Side-chain replacements in a minibinder against a Meiothermus Mrr domain protein

The target was a restriction endonuclease type IV Mrr domain-containing protein from Meiothermus.

Target sequence: MQPTDATPGVNLKGFLRYVAGLLNRCPYWVASLAPDQSYALAQSPTGVRYLLHVEAQTPTHEDALQAVLTAQQIHHAQEVILVALNGQYSPWFRALAKAQGVHLWTLEEVDYLVMAADLESNTPLAYLGLEVRPPKTTLVQEPAPARQATQGF

Starting binder sequence: MKKEEKKELYKKLKKKLEGTFEERVKSQLNIFKQFNFDISESELKSIMKKSYRRMVEHFEKEAKQ

Predicted structure:
């Protein structure tokens, strides 16, 4: 049996690029593939850095979590999203991921992101628990004030 | 965000999503085929209906706070 990303014909890199594109349609997100093209890196409207990884099938061993946590450190991300295109995460794996601070997505959560991108709204991502709203003073999703004043749009 | 403002946002989101659901399914299926991800239209539609209903439940919960 091949590794999870070795399912013949599934273009996991293309999927990561697609997800990064969806995030870029959401207000004030900035996302792209990492240089190694094995992960996507994204910054939320509140400045939280996310690492995204895609597996063809739901993993069943803790090694998958260790791999993304290692990648998180290498890429200096604050949060991690692990996406599985097929299958369901076991209750045990969900508990382990929660204990390690890893968001687990299937296509259901990917569809939340599609809806966010289509609506150009962070609300569906907020419902998934992503850091899209300032925790302190306001609901404002503005860029840095000085930079905003100098940008020619 | 006030309760009434949240309800108004929900109405706009629901209207937009309901008006485009069947087109979203076909568009999403075509995108997945481009990545060689083999999923049936019926399975994808089932997932997307579930995600939509789950989002409605989240919004209704949020609107009651």
């Amino acid at each position: 049996m091949q590794p999870t990303d070795a399912t013949p014909g599934v273009n996991l890199k293309g999927f990561l690029r697609y997800v990064a594109g969806l995030l870029n349609r959401c207000p004030y997100w900035v996302a792209s593939l990492a240089p190694d093209q094995s992960y996507a890196l994204a910054q939320s409207p509140t400045g939280v850095r996310y690492l995204l990884h895609v597996e063809a099938q739901t993993p069943t061993h803790e090694d998958a979590l260790q791999a993304v946590l290692t990648a998180q450190q290498i890429h200096h991300a604050q949060e991690v999203i692990l996406v599985a295109l097929n299958g369901q995460y076991s209750p045990w794996f969900r508990a382990l991921a929660k204990a390690q601070g890893v968001h687990l997505w299937t296509l259901e959560e990917v569809d939340y992101l599609v809806m966010a991108a289509d609506l150009e709204s962070n609300t569906p991502l907020a419902y998934l628990g992503l850091e899209v709203r300032p925790p302190k003073t306001t609901l404002v999703q503005e860029p840095a004030p000085a930079r905003q004043a100098t940008q020619g749009f | 965000m006030k309760k009434e403002e949240k309800k108004e946002l929900y109405k706009k989101l629901k209207k937009k999503l309901e008006g485009t659901f069947e087109e979203r399914v076909k568009s999403q299926l075509n995108i997945f085929k481009q990545f060689n991800f083999d999923i049936s239209e019926s399975e994808l539609k089932s997932i997307m209906k579930k995600s939509y209903r789950r989002m409605v439940e989240h919004f209704e919960k949020e609107a009651k706070q």

All structures and shifts in binding were predicted by computation, and none was checked by experiment.

1. L13A, in the binder's first helix, left predicted binding unchanged. Leucine had rested against target L119, which alanine scarcely reached, so that contact appeared to contribute little by itself. The starting sequence remained the working design.

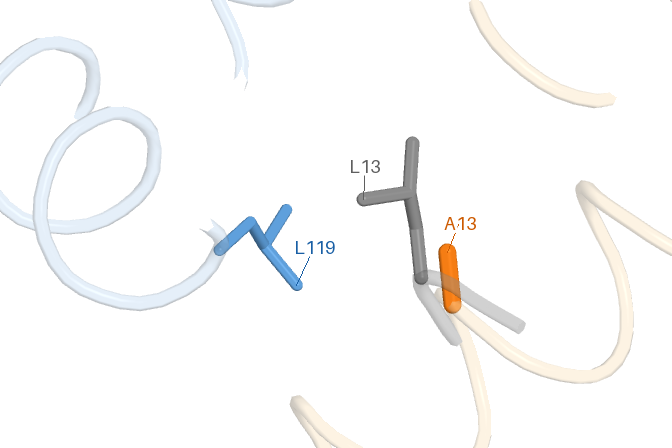
L13A beside target L119, with the old side chain in gray, the new one in orange and the target residue in blue. Only one of the repeated predictions is pictured each time, with dashes for its possible hydrogen bonds; the discussion ignores those that don't recur across predictions.

2. F32W, in the first helix, was neither favored nor disfavored by the calculation. Tryptophan kept phenylalanine's contacts with target F15 and L107 and extended to Y18 and V110. This hydrophobic patch seemed to accept a larger ring without rewarding it, and F32 was retained.

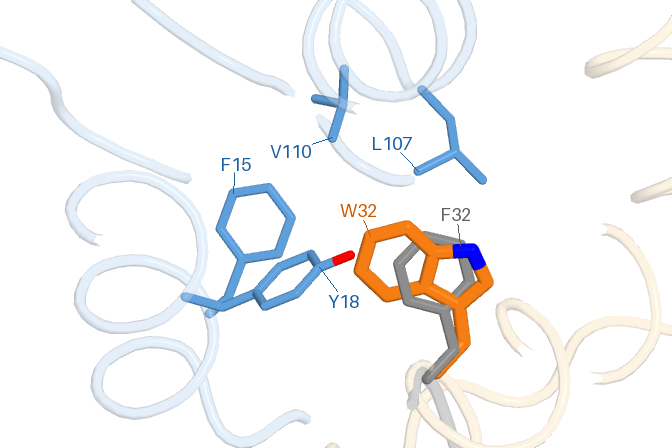
F32W among target F15, Y18, L107 and V110.

3. With R24K, in the first helix, the design was about as likely to bind, by the model. Arginine had formed a salt bridge with target D111 and lain against M115, whereas lysine paired with D118. Trading one acidic partner for another may have balanced out. The replacement was not kept.

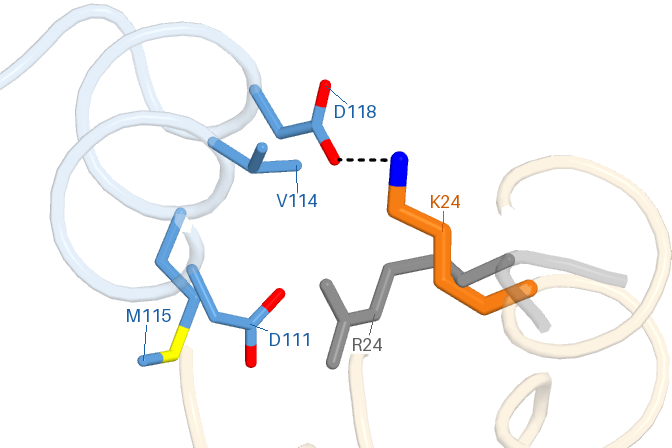
R24K with target D111, V114, M115 and D118.

4. Predicted binding was unchanged by L9I, in the first helix. Neither leucine nor its isomer made a lasting contact with the target, which probably explained the indifference. The working design stayed the same.

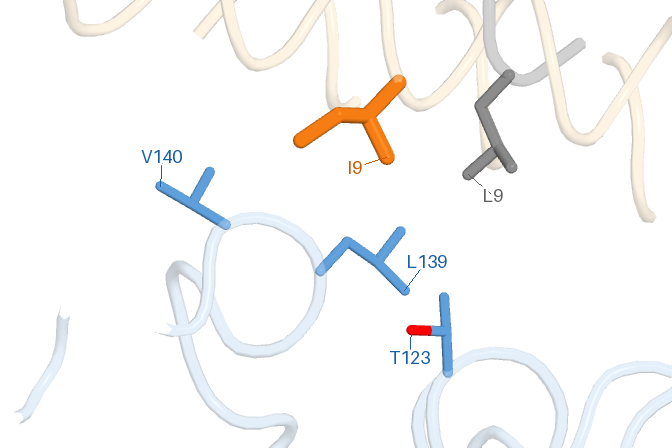
L9I shown with target T123, L139 and V140.

5. F32Y in the first helix and R54K in the second together left predicted binding unchanged. Tyrosine met target F15 and L107 as phenylalanine had. Lysine preserved the salt bridge to target E108 but gave up arginine's bridge to E109 and its contact with Y112. Both replacements conserved much of the original chemistry, and neither was carried forward.

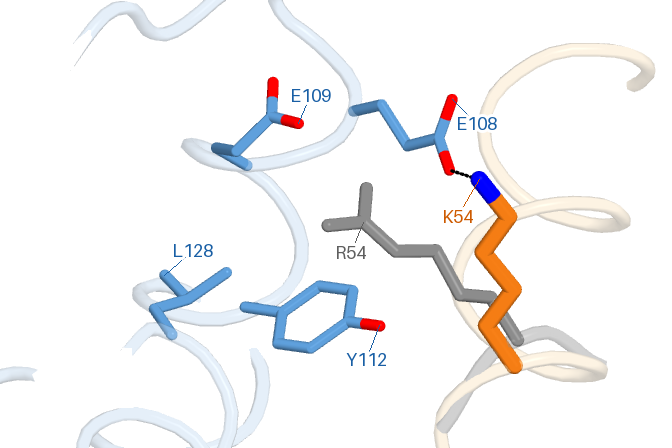
R54K with target E108, E109, Y112 and L128.

6. The design combining R24Y in the first helix with H58F in the second was less likely to bind, by the model. Tyrosine lost the salt bridge to target D111 and only grazed V114, M115 and D118, while binder L17 lost touch with target M115. Phenylalanine kept histidine's contact with target Y127 and added T123 and P124. Removing a positive charge beside the target's aspartates was a plausible cause, but neither replacement was tested alone. Both were dropped.

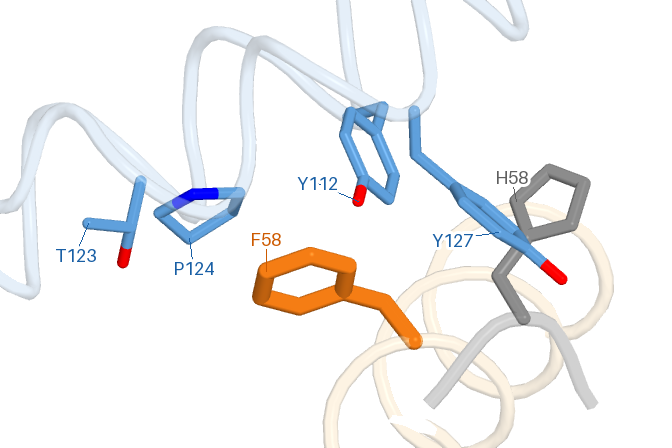
H58F with target Y112, T123, P124 and Y127.

7. The calculation was indifferent to R54Q, in the second helix. Neutral glutamine stayed against target Y112 but lost the salt bridges to E108 and E109. Binder K50 took up a bridge to target E108, perhaps compensating. R54 stayed in the working design.

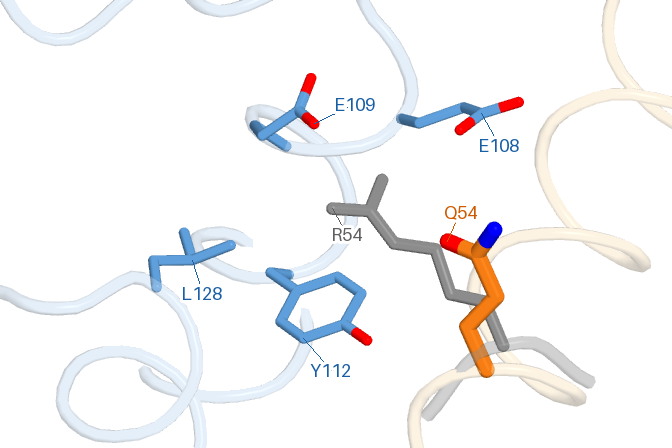
R54Q with target E108, E109, Y112 and L128.

8. I47Y, in the second helix, made no appreciable difference to predicted binding. Tyrosine preserved isoleucine's contacts with target L107 and E108, reached T106 and hydrogen-bonded to the backbone of G87. The new bond may only have repaid the cost of taking the hydroxyl out of water. The replacement was set aside.

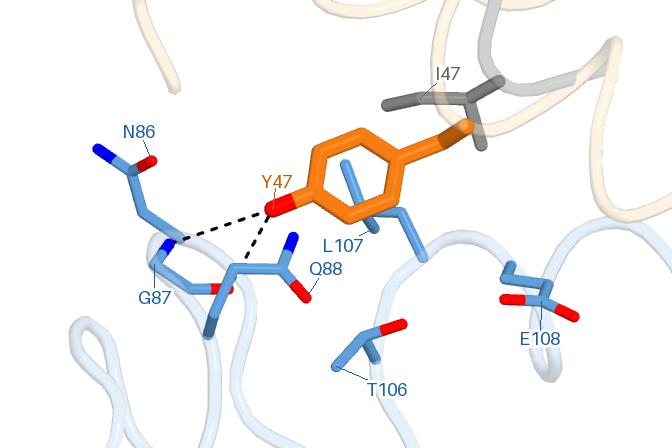
I47Y with target N86, G87, Q88, T106, L107 and E108.

9. L17M, in the first helix, was neutral in the calculation. Leucine had touched target M115 and L119, while methionine held only M115. New contacts from binder L9 and F59 to target T123 possibly offset the loss. L17 was retained.

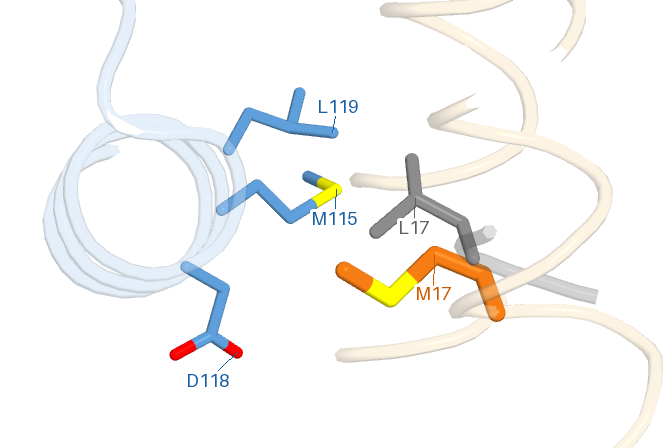
L17M beside target M115, D118 and L119.

10. Predicted binding was reduced by F32Q, in the first helix. Phenylalanine had nestled against target F15 and L107, but glutamine found no stable partner. Binder I31 and F37 picked up contacts with target F15, apparently without making up the difference. Since tryptophan and tyrosine had been tolerated, the patch seemed to need a substantial nonpolar surface, which an amide could not supply. The replacement was rejected.

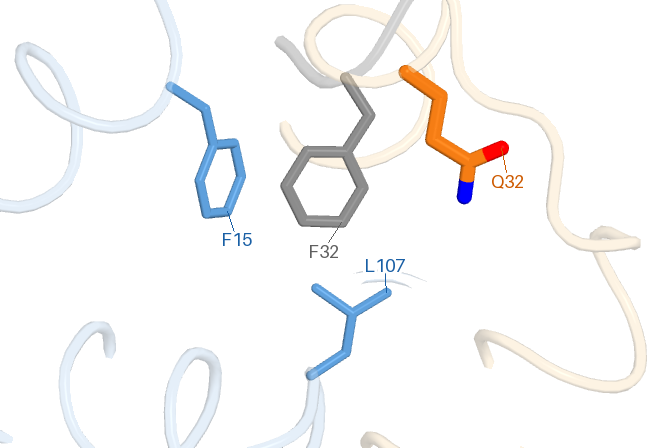
F32Q beside target F15 and L107.

11. F59M, in the second helix, was favored by the calculation. Phenylalanine had made no persistent target contact, and methionine only brushed target L119, so direct contacts did not explain the gain. Elsewhere, binder S51 exchanged its packing against target E108 for hydrogen bonds to the backbone of E108 and Y112, and binder E62 bonded to target Y127. A flexible side chain may have let the helix settle differently, although these bonds had also appeared in neutral designs. This became the working design.

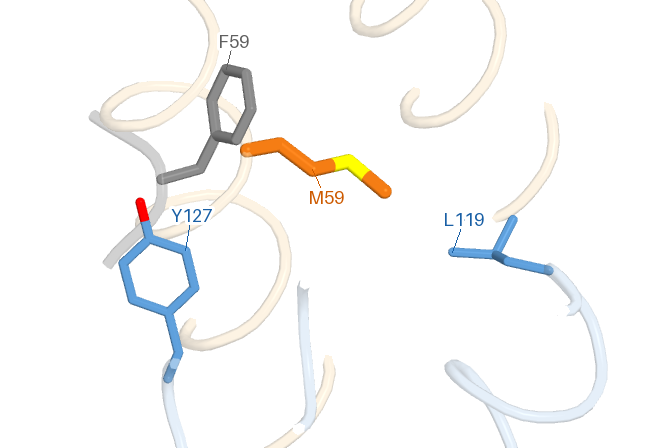
F59M with target L119 and Y127.

12. K50N, in the second helix, left predicted binding level with that of the new working design. Asparagine lay against target E108 as lysine had, suggesting that a positive charge was not essential here. K50 was retained.

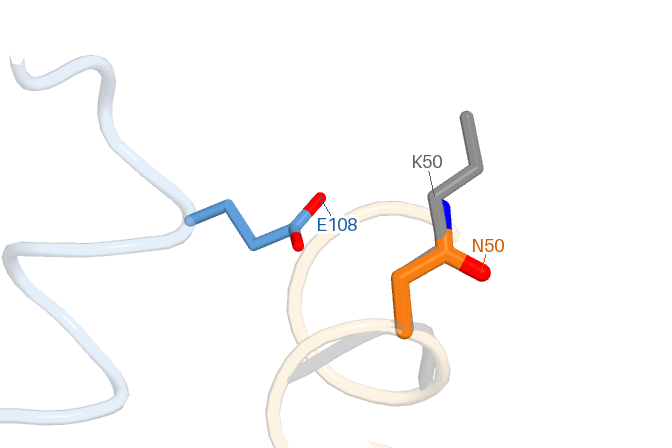
K50N beside target E108.

13. By the model, I31V in the first helix made the design no more or less likely to bind. Valine, shorter by a carbon, still met the ring of target Y18, so either branched side chain appeared sufficient. The working design was left alone.

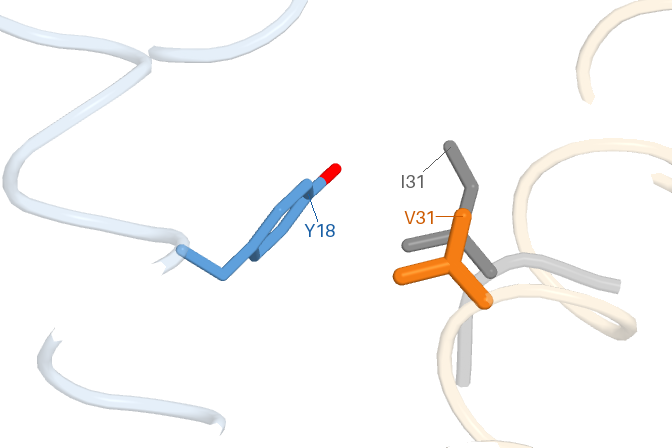
I31V beside target Y18.

14. F32L in the first helix, paired with N36Y in the connecting loop, left predicted binding unchanged. Leucine maintained the contacts with target F15 and L107, suggesting that hydrophobicity mattered more there than aromaticity. Tyrosine leaned on target P8 in place of asparagine's hydrogen bonds to the backbone of P8 and G9. Opposing effects could not be excluded, and neither replacement was kept.

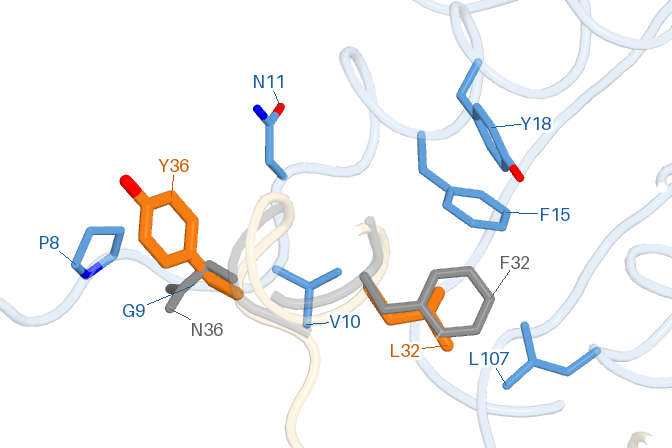
N36Y and F32L with target P8, G9, V10, N11, F15, Y18 and L107.

15. L13Y in the first helix and M55L in the second together improved predicted binding. Tyrosine kept leucine's contact with target L119 and also reached S121, forming a hydrogen bond. L55 preserved methionine's contacts with target Y112, M115 and P124 and added Y127. Binder Y10 gained a contact with target T123, and binder K16 engaged target L119 and the D118 backbone, while binder R24 left target D111 and M115. A hydroxyl-bearing ring plausibly suited the leucine and serine surface, and a branched hydrocarbon the largely nonpolar patch nearby, but the credit could not be divided. Both entered the working design.

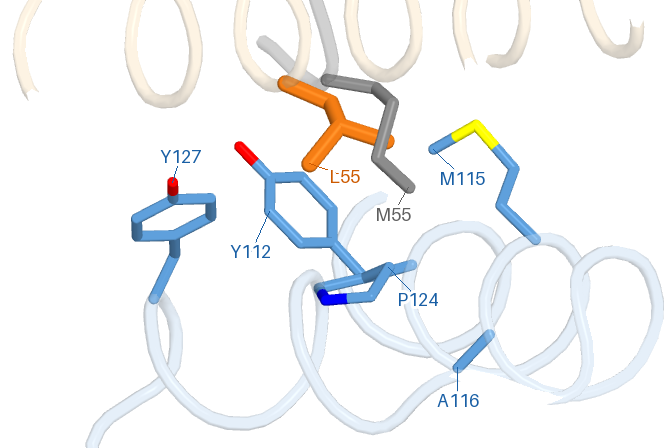
M55L among target Y112, M115, A116, P124 and Y127.

16. K50R, in the second helix, drew no preference from the calculation. Arginine reproduced lysine's contact and salt bridge with target E108, so the two cations appeared interchangeable. The replacement was not adopted.

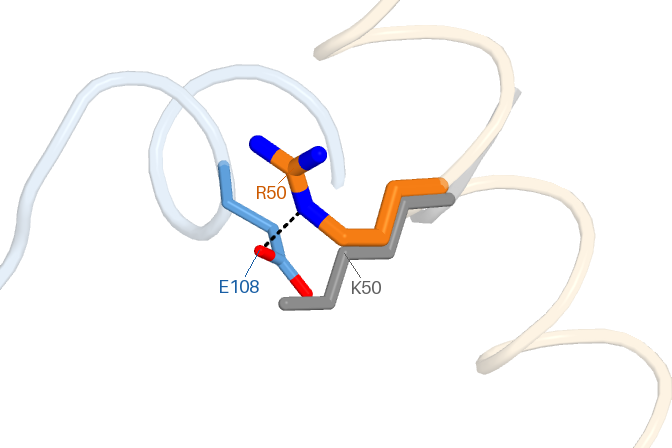
K50R beside target E108.

The best design overall was design 15, carrying L13Y, M55L and F59M. By the model, it was far more likely to bind than the starting design, and its interface was predicted with confidence.

Final binder sequence: MKKEEKKELYKKYKKKLEGTFEERVKSQLNIFKQFNFDISESELKSIMKKSYRRLVEHMEKEAKQ

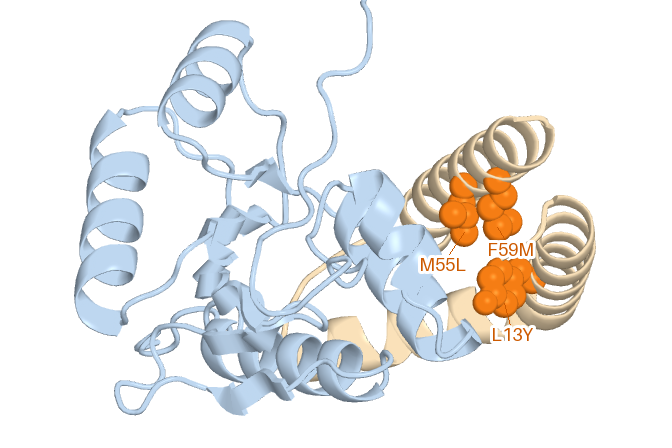
The final complex, with the target in pale blue, the binder in pale orange and the side chains changed by L13Y, M55L and F59M as orange spheres.

The predictions favored a binder that covered two largely nonpolar regions of the target and met the acidic residues alongside them. In the first region, binder I31, F32, F35 and F37 together covered target F15, Y18, L85 and L107, edged by hydrogen bonds from binder Q28, the F35 backbone and N36. Position 32 appeared to need a sizeable hydrophobic side chain: phenylalanine and tryptophan served, as did tyrosine and leucine in paired replacements. Valine was enough at position 31.

In the second region, binder Y13, L17, L55, H58 and M59 spread over target Y112, M115, L119 and the stretch from S121 to Y127. Both predicted gains arose here, from methionine rather than phenylalanine at position 59 and from tyrosine at 13 combined with leucine at 55.

Along the acidic surface, binder R24 ended up paired with target D118, and binder K50 and R54 with target E108. The calculation tolerated a neutral polar residue at either 50 or 54, and lysine at 24. It disfavored glutamine at 32 and the combination of tyrosine at 24 with phenylalanine at 58, which made a cation at 24 the cautious choice. Larger rings at 32 and 47 added contacts without improving predicted binding.